A leucine in a short helix, flanked by acidic residues on one side and a methionine and lysine on the other, marked the site studied here. The target was a DUF5615 domain-containing protein from the Bacteroidota/Chlorobiota group, and the binder was a nanobody.

Target sequence: MKIVADESVDYEIVTSLRKNDYIVLAIDELMKSADDERVLNFALQENSMLITEDKDFGELVYRLKKAHLGIVLIRLSGLDSKSKSEIVIKSFKENFEIMKNSFSVISPNLTRIKK

Starting nanobody: QVQLVESGGGPVEAGGSLRLSCAASGRTSSNVILAWFRQAPGKEREFLSVLYWSVGYTSIADSVKGRFTMSRDPAKITVYLQMNGLKPEDTAVYYCAAGNKYNFDGRGDEDSYDDWGQGTQVTVSS

This is the structural model for those sequences.
Amino acid sequence: MKIVADESVDYEIVTSLRKNDYIVLAIDELMKSADDERVLNFALQENSMLITEDKDFGELVYRLKKAHLGIVLIRLSGLDSKSKSEIVIKSFKENFEIMKNSFSVISPNLTRIKK
Amino acid sequence: QVQLVESGGGPVEAGGSLRLSCAASGRTSSNVILAWFRQAPGKEREFLSVLYWSVGYTSIADSVKGRFTMSRDPAKITVYLQMNGLKPEDTAVYYCAAGNKYNFDGRGDEDSYDDWGQGTQVTVSS
Repeated sequence: MKIVADESVDYEIVTSLRKNDYIVLAIDELMKSADDERVLNFALQENSMLITEDKDFGELVYRLKKAHLGIVLIRLSGLDSKSKSEIVIKSFKENFEIMKNSFSVISPNLTRIKK
Repeated sequence: QVQLVESGGGPVEAGGSLRLSCAASGRTSSNVILAWFRQAPGKEREFLSVLYWSVGYTSIADSVKGRFTMSRDPAKITVYLQMNGLKPEDTAVYYCAAGNKYNFDGRGDEDSYDDWGQGTQVTVSS
């Protein structure tokens, strides 16, 4: 399964995931001015889970029960890019399979996963 | 504003293979997005594959996954559609289309593609 990163995701996270053998499709590299619906549809189309740092986007998808193959909301504001990347990589290595088709929130101290 | 020339179509026996080419010229850039579509008689135009030139990523429709592959020649703006295991239902006019990442709504959205080739006929005999 591939990963789609929307425009809100720190590029260091994208780079670190790629270095750890994850296939990451970065919206900034593929299309410009994509709205949230296009990003979500692109992730479905490309058989991908979606990662975002945009709380409103992530929670709206969850609350409205929109179709997805996994949503990962990254809540690491206030940390530098290196620290964010290390936490995200650790969480993905531990949780990738259960993050599929789930709504997940990565915080500094834990990852919450809701099926 | 992008000129697209398809080639490589023609008759082929069922089970056979063809390689289609699409050469792009004119006002091209690394931001170009190139796609293959087809239209069988009496049917709507169908998305087959897309290549995002800036990063070399390709995406392919589920209906042809495992049989068709899209590739490129980076020395010239040219893309290929390698078609294997051809079936009579693959008989169609095959079109190359060009869009760009600044105005792109999705791989199957025909309105995202500003320029289209004339098409090349593929006919698969049973």

All structures were computed, and every effect on binding was inferred from those models rather than measured. Residues are numbered sequentially along each chain, not by an antibody scheme. Each mutant was made from the current lead, initially the starting nanobody, and compared with it.

## Mutant 1: K101I

Lys101 in the binder's CDR3 rested against target Leu30 and Lys32. It shared a backbone hydrogen bond with Lys32 but also brought two positive charges close together. With isoleucine, predicted affinity was far lower, and no reliable pose emerged. Removing a repulsion would ordinarily help, so the contacts did not explain this result.

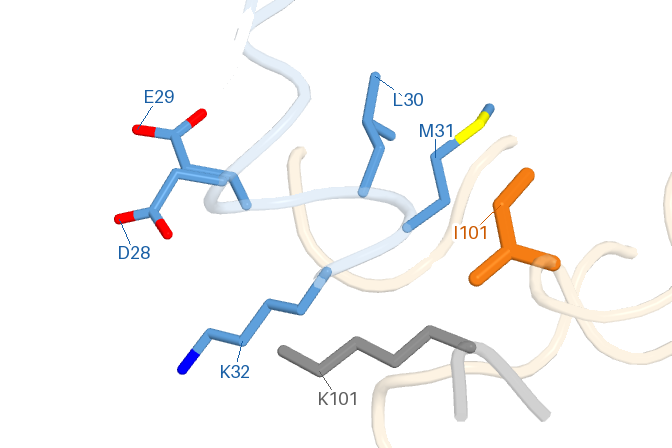
K101I beside target residues Asp28 to Lys32, with the old side chain in gray, the new one in orange and the target in blue. Here and below, any dashes link polar atoms that lie close in one sampled model; only those that persist from model to model count as bonds in the text.

## Mutant 2: Y57W

Tyr57 in CDR2 lay across target Lys2, Leu25 and Glu46 and hydrogen-bonded to the glutamate. The tryptophan mutant came out far behind in the prediction and could not be placed with confidence. Tryptophan is bulkier and lacks the hydroxyl, so it may have been unable to match the tyrosine's fit.

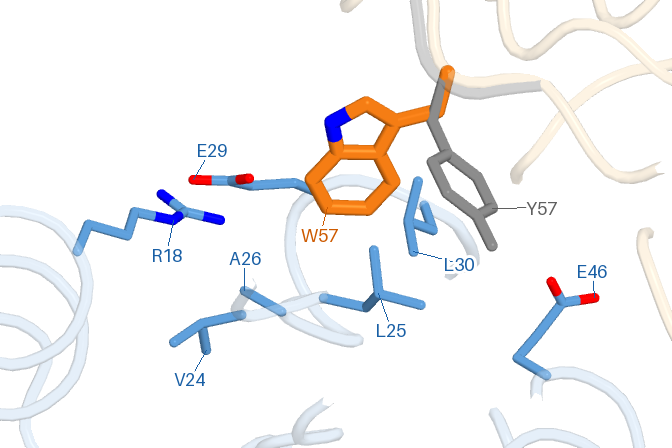
Y57W overlaid on the lead's pose, near target Leu25, Glu29, Leu30 and Glu46.

## Mutant 3: I33F+Y57W

This mutant replaced Tyr57 again, along with Ile33 in CDR1, which only grazed target Leu30. Predicted affinity fell a long way, and the binding mode was uncertain. Y57W had done as much alone, so all that could be said of the phenylalanine was that it offered no rescue.

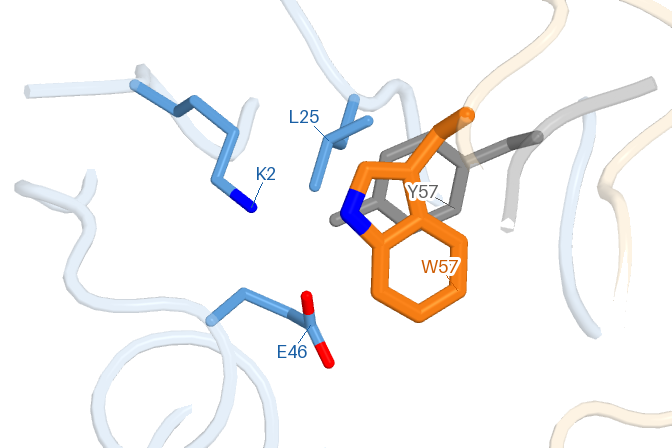
Y57W with target Lys2, Leu25 and Glu46.

## Mutant 4: V55S+D109R

Val55 in CDR2 brushed target Glu29 and Leu30, while Asp109 in CDR3 had no consistent contact with the target. The pair finished well behind in the prediction, without a dependable pose. Such sparse contacts offered no explanation, and neither mutation could be singled out.

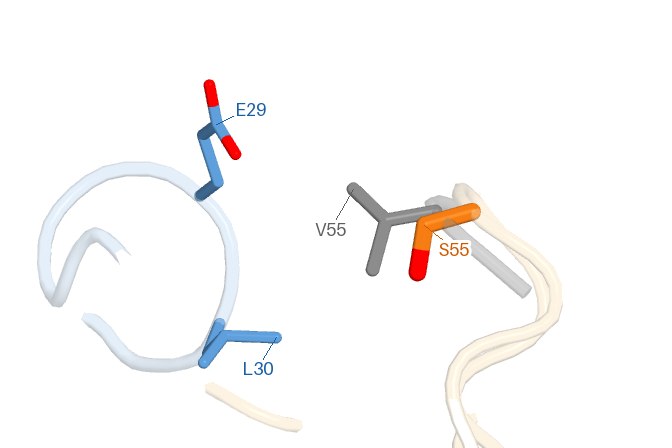
V55S overlaid on the lead's pose, beside target Glu29 and Leu30.

## Mutant 5: F104I

Phe104 in CDR3 hydrogen-bonded to target Arg38 through its backbone. Isoleucine gave a much lower predicted affinity and no trustworthy complex. Since either residue can make a backbone bond, the ring may have been helping to shape the loop or fill nearby space.

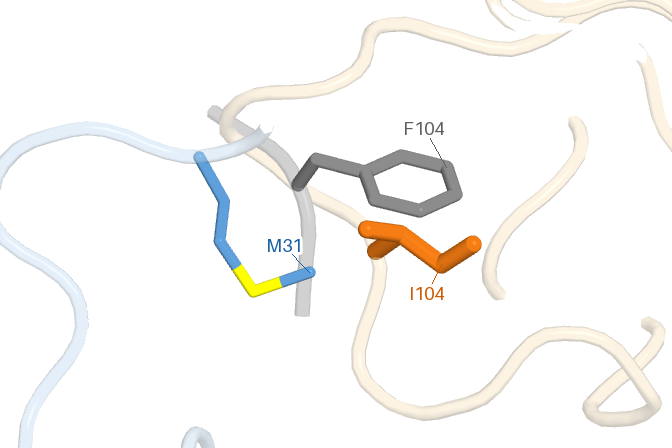
F104I next to target Met31.

## Mutant 6: S54N+D105I

Ser54 in CDR2 hydrogen-bonded to the backbone of target Glu29, and Asp105 in CDR3 leaned on target Arg38 and formed a salt bridge with it. This mutant came out ahead in the prediction and became the current lead.

Asn54 kept the hydrogen bond, while Ile105 gave up the salt bridge but still lay against Arg38. Exposed salt bridges often contribute little, and the aliphatic stretch of an arginine can suit a hydrophobic neighbor. The gain could nevertheless have come from either mutation.

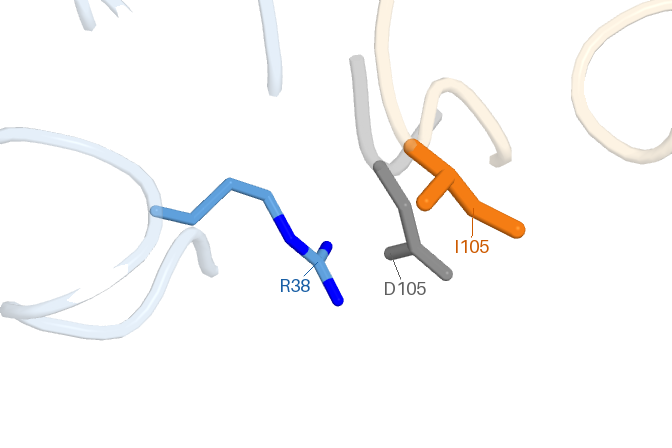
D105I against target Arg38.

## Mutant 7: Y52L

Tyr52 in CDR2 made nonpolar contact with target Leu30. Predicted affinity was much lower with leucine, and the model found no convincing placement. Hydrophobic character alone seemed insufficient here, perhaps because leucine lacks the reach and flat face of a ring.

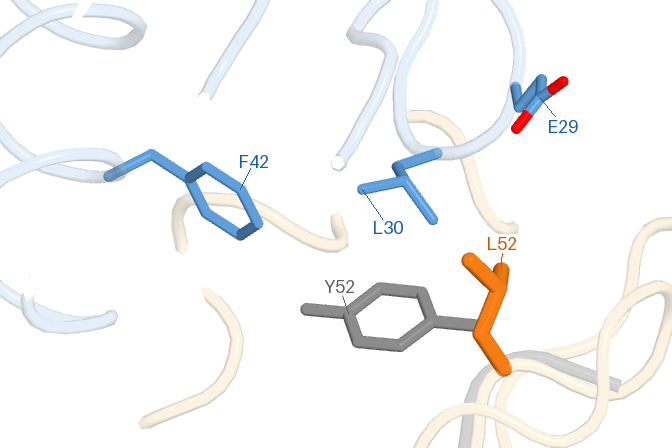
Y52L overlaid on the lead's pose, near target Glu29, Leu30 and Phe42.

## Mutant 8: Y52W

The same tyrosine, resting on target Leu30, was next changed to tryptophan. Predicted affinity was higher, and this mutant took over as the current lead.

Trp52 stayed on Leu30, hydrogen-bonded to its backbone and also reached target Phe42. The indole probably suited the spot because it combines a broad nonpolar face with an NH donor. CDR3 adjusted too: binder Phe104 gained contact with Phe42, and binder Lys101 lost its backbone bond with target Lys32 while gaining a hydrogen bond to the backbone of target Glu29.

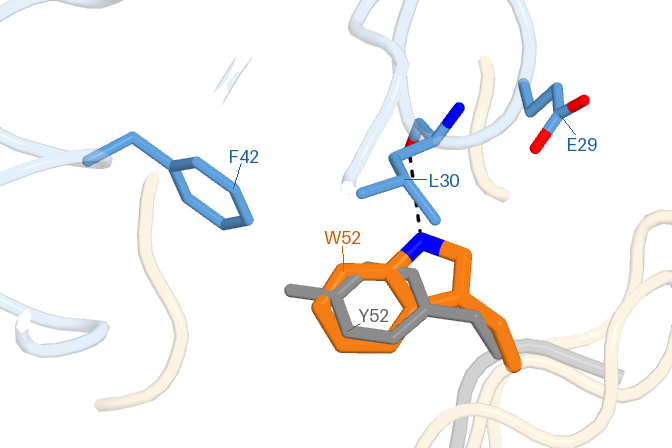
Y52W with target Glu29, Leu30 and Phe42.

## Mutant 9: S59L

Ser59 in CDR2 hydrogen-bonded to target Glu46. The leucine mutant trailed by a wide margin in the prediction. Leu59 only skimmed target Lys2, Leu25 and Glu46, while binder Tyr57 lost its hold on Glu46 and binder Trp52 lost contact with target Phe42. Replacing a small donor with a larger nonpolar group apparently unsettled the neighboring contacts as well.

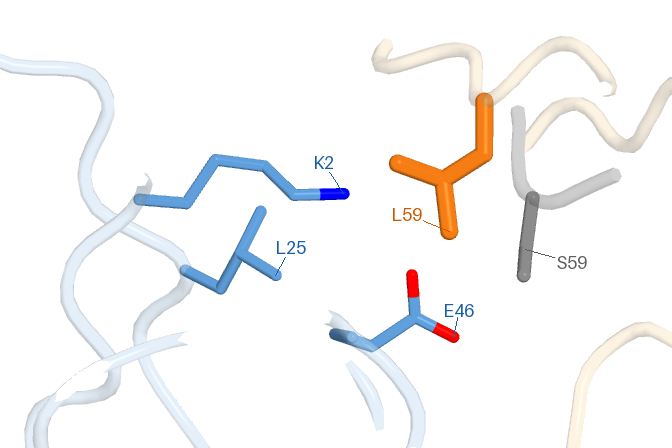
S59L near target Lys2, Leu25 and Glu46.

## Mutant 10: K101I

In the current lead, binder Lys101 touched target Leu30 and hydrogen-bonded to the backbone of target Glu29. On this background, isoleucine came out ahead in the prediction and was carried forward.

Ile101 nestled against target Glu29, Leu30 and Lys32 and restored the backbone bond with Lys32. Binder Ile105, whose contact with target Arg38 had lapsed, regained it. An uncharged side chain plausibly sat more comfortably beside Lys32. Because the same mutation had fared badly in the starting nanobody, its benefit seemed to depend on one or more of the intervening changes.

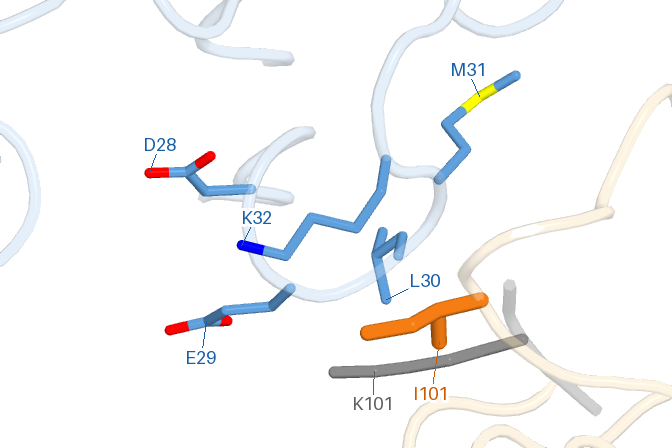
K101I beside target Asp28, Glu29, Leu30, Met31 and Lys32.

## Mutant 11: Y57K

Binder Tyr57 still spanned target Lys2, Leu25 and Glu46, with its hydrogen bond to the glutamate. Lysine lowered predicted affinity sharply. The nanobody adopted a different pose, in which Lys57 hydrogen-bonded to the backbones of target Asp28 and Met31. A charge complementary to Glu46 was apparently no substitute for the tyrosine's ring and hydroxyl.

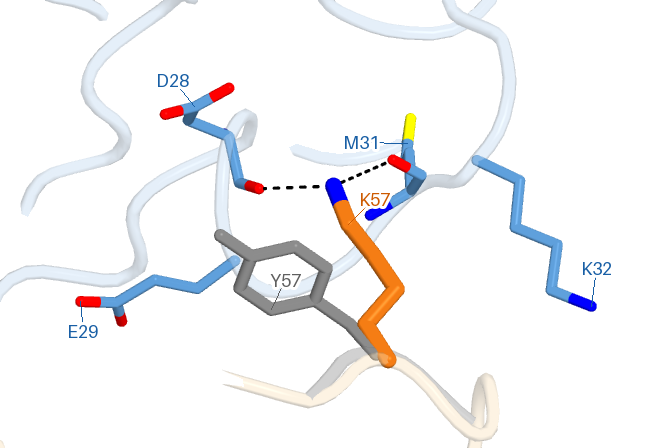
Y57K with the two binders superimposed, near target Asp28, Glu29, Met31 and Lys32.

## Mutant 12: V55I+I101V

Binder Val55 now rested on target Glu29, while binder Ile101 contacted target Glu29, Leu30 and Lys32. The double mutant came out behind in the prediction. Ile55 lay against Leu30 instead of Glu29, and Val101 kept the isoleucine's partners and backbone bond. Either the shift at 55 or a looser fit at 101 might have been responsible.

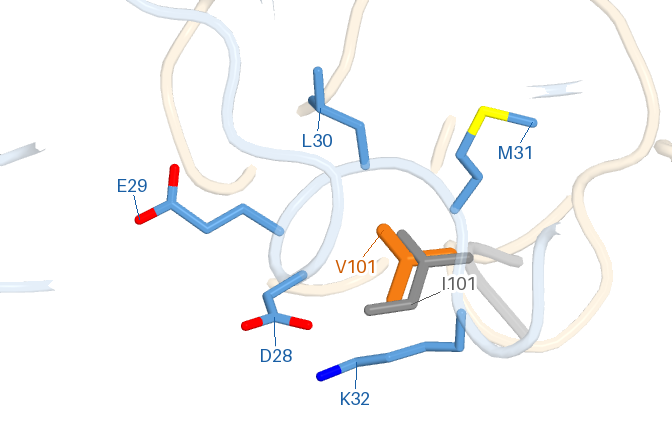
I101V beside target residues Asp28 to Lys32.

## Mutant 13: N31D

Asn31 in the binder's CDR1 made no lasting contact with the target. Predicted affinity was essentially unchanged with aspartate, and the current lead was kept. Asp31 also stayed clear of the target, which probably explained why its charge mattered so little.

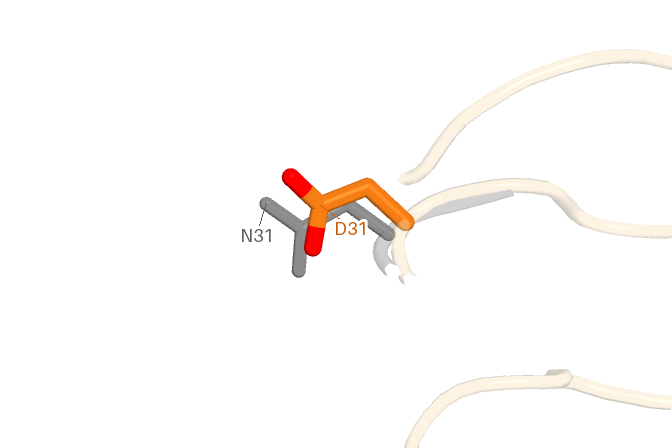
N31D, with no target residue near enough to be drawn.

## Mutant 14: S59D

Binder Ser59, the hydrogen-bond partner of target Glu46, was changed to aspartate. Predicted affinity ended up far below that of the current lead.

Asp59 placed a negative charge beside Glu46. Binder Arg107 lost its salt bridge to that glutamate, and binder Ile101 lost contact with target Glu29, although binder Tyr57 gained a hydrogen bond to target Lys2. Repulsion was a likely contributor, and like leucine, aspartate could not stand in for the serine's hydroxyl.

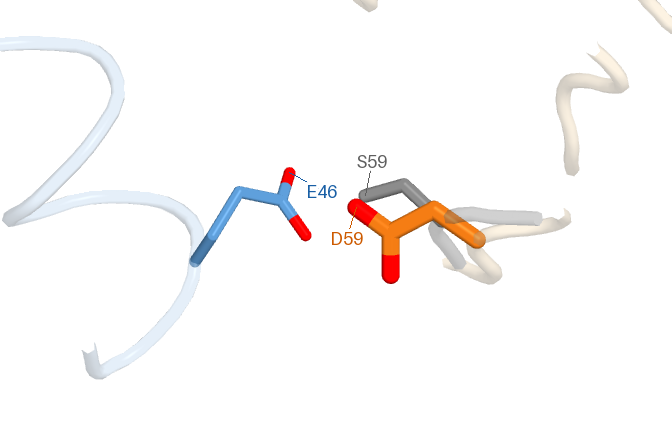
S59D next to target Glu46.

## Mutant 15: Y57V+F104I

Binder Tyr57 covered target Lys2, Leu25 and Glu46, and binder Phe104 now sat against target Met31 and Phe42. The prediction put this mutant far behind, with no credible pose. Both mutations traded a ring for a smaller branched side chain, which probably weakened packing. Their effects could not be separated, though F104I alone had been damaging in the starting nanobody.

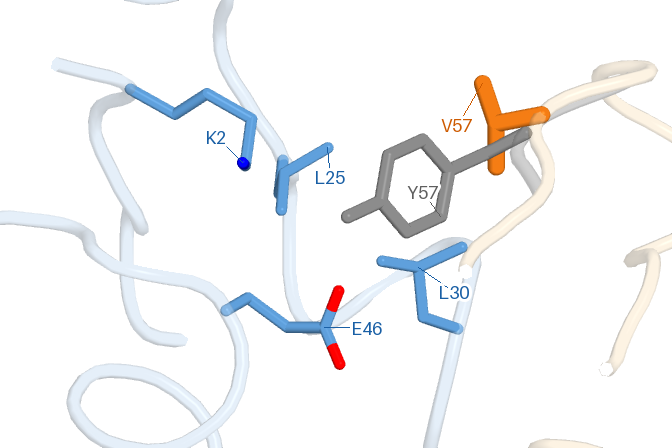
Y57V overlaid on the lead's pose, near target Lys2, Leu25, Leu30 and Glu46.

## The final design and the target's preferences

The best design was mutant 10, carrying Y52W+S54N+K101I+D105I. Its modelled interface was confident, and its predicted affinity was far higher than that of the starting nanobody.

Final nanobody: QVQLVESGGGPVEAGGSLRLSCAASGRTSSNVILAWFRQAPGKEREFLSVLWWNVGYTSIADSVKGRFTMSRDPAKITVYLQMNGLKPEDTAVYYCAAGNIYNFIGRGDEDSYDDWGQGTQVTVSS

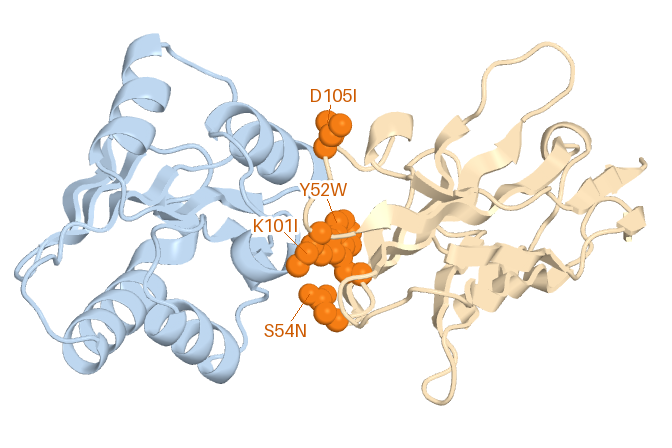
The final complex, with the target in pale blue, the binder in pale orange and the side chains that differ from the start as orange spheres.

The predictions favored aromatic cover for the target's hydrophobic patch: binder Trp52 on Leu30 and Phe42, and binder Phe104 on Met31 and Phe42. Around target Glu46 they favored binder Tyr57 and the small donor Ser59, accompanied by a salt bridge from binder Arg107.

Isoleucine was preferred at binder position 101, beside target Leu30 and Lys32, but only after other changes were in place. Binder Asn54, bonded to the backbone of target Glu29, and binder Ile105, against target Arg38, were favored as a pair. Binder Val55 and Tyr102 completed the interface at target Glu29 and Lys32, respectively.

The binder changes to avoid, according to the predictions, were branched aliphatic side chains at 52 or 104, a bulky nonpolar or acidic residue at 59, and any of the replacements tried for Tyr57.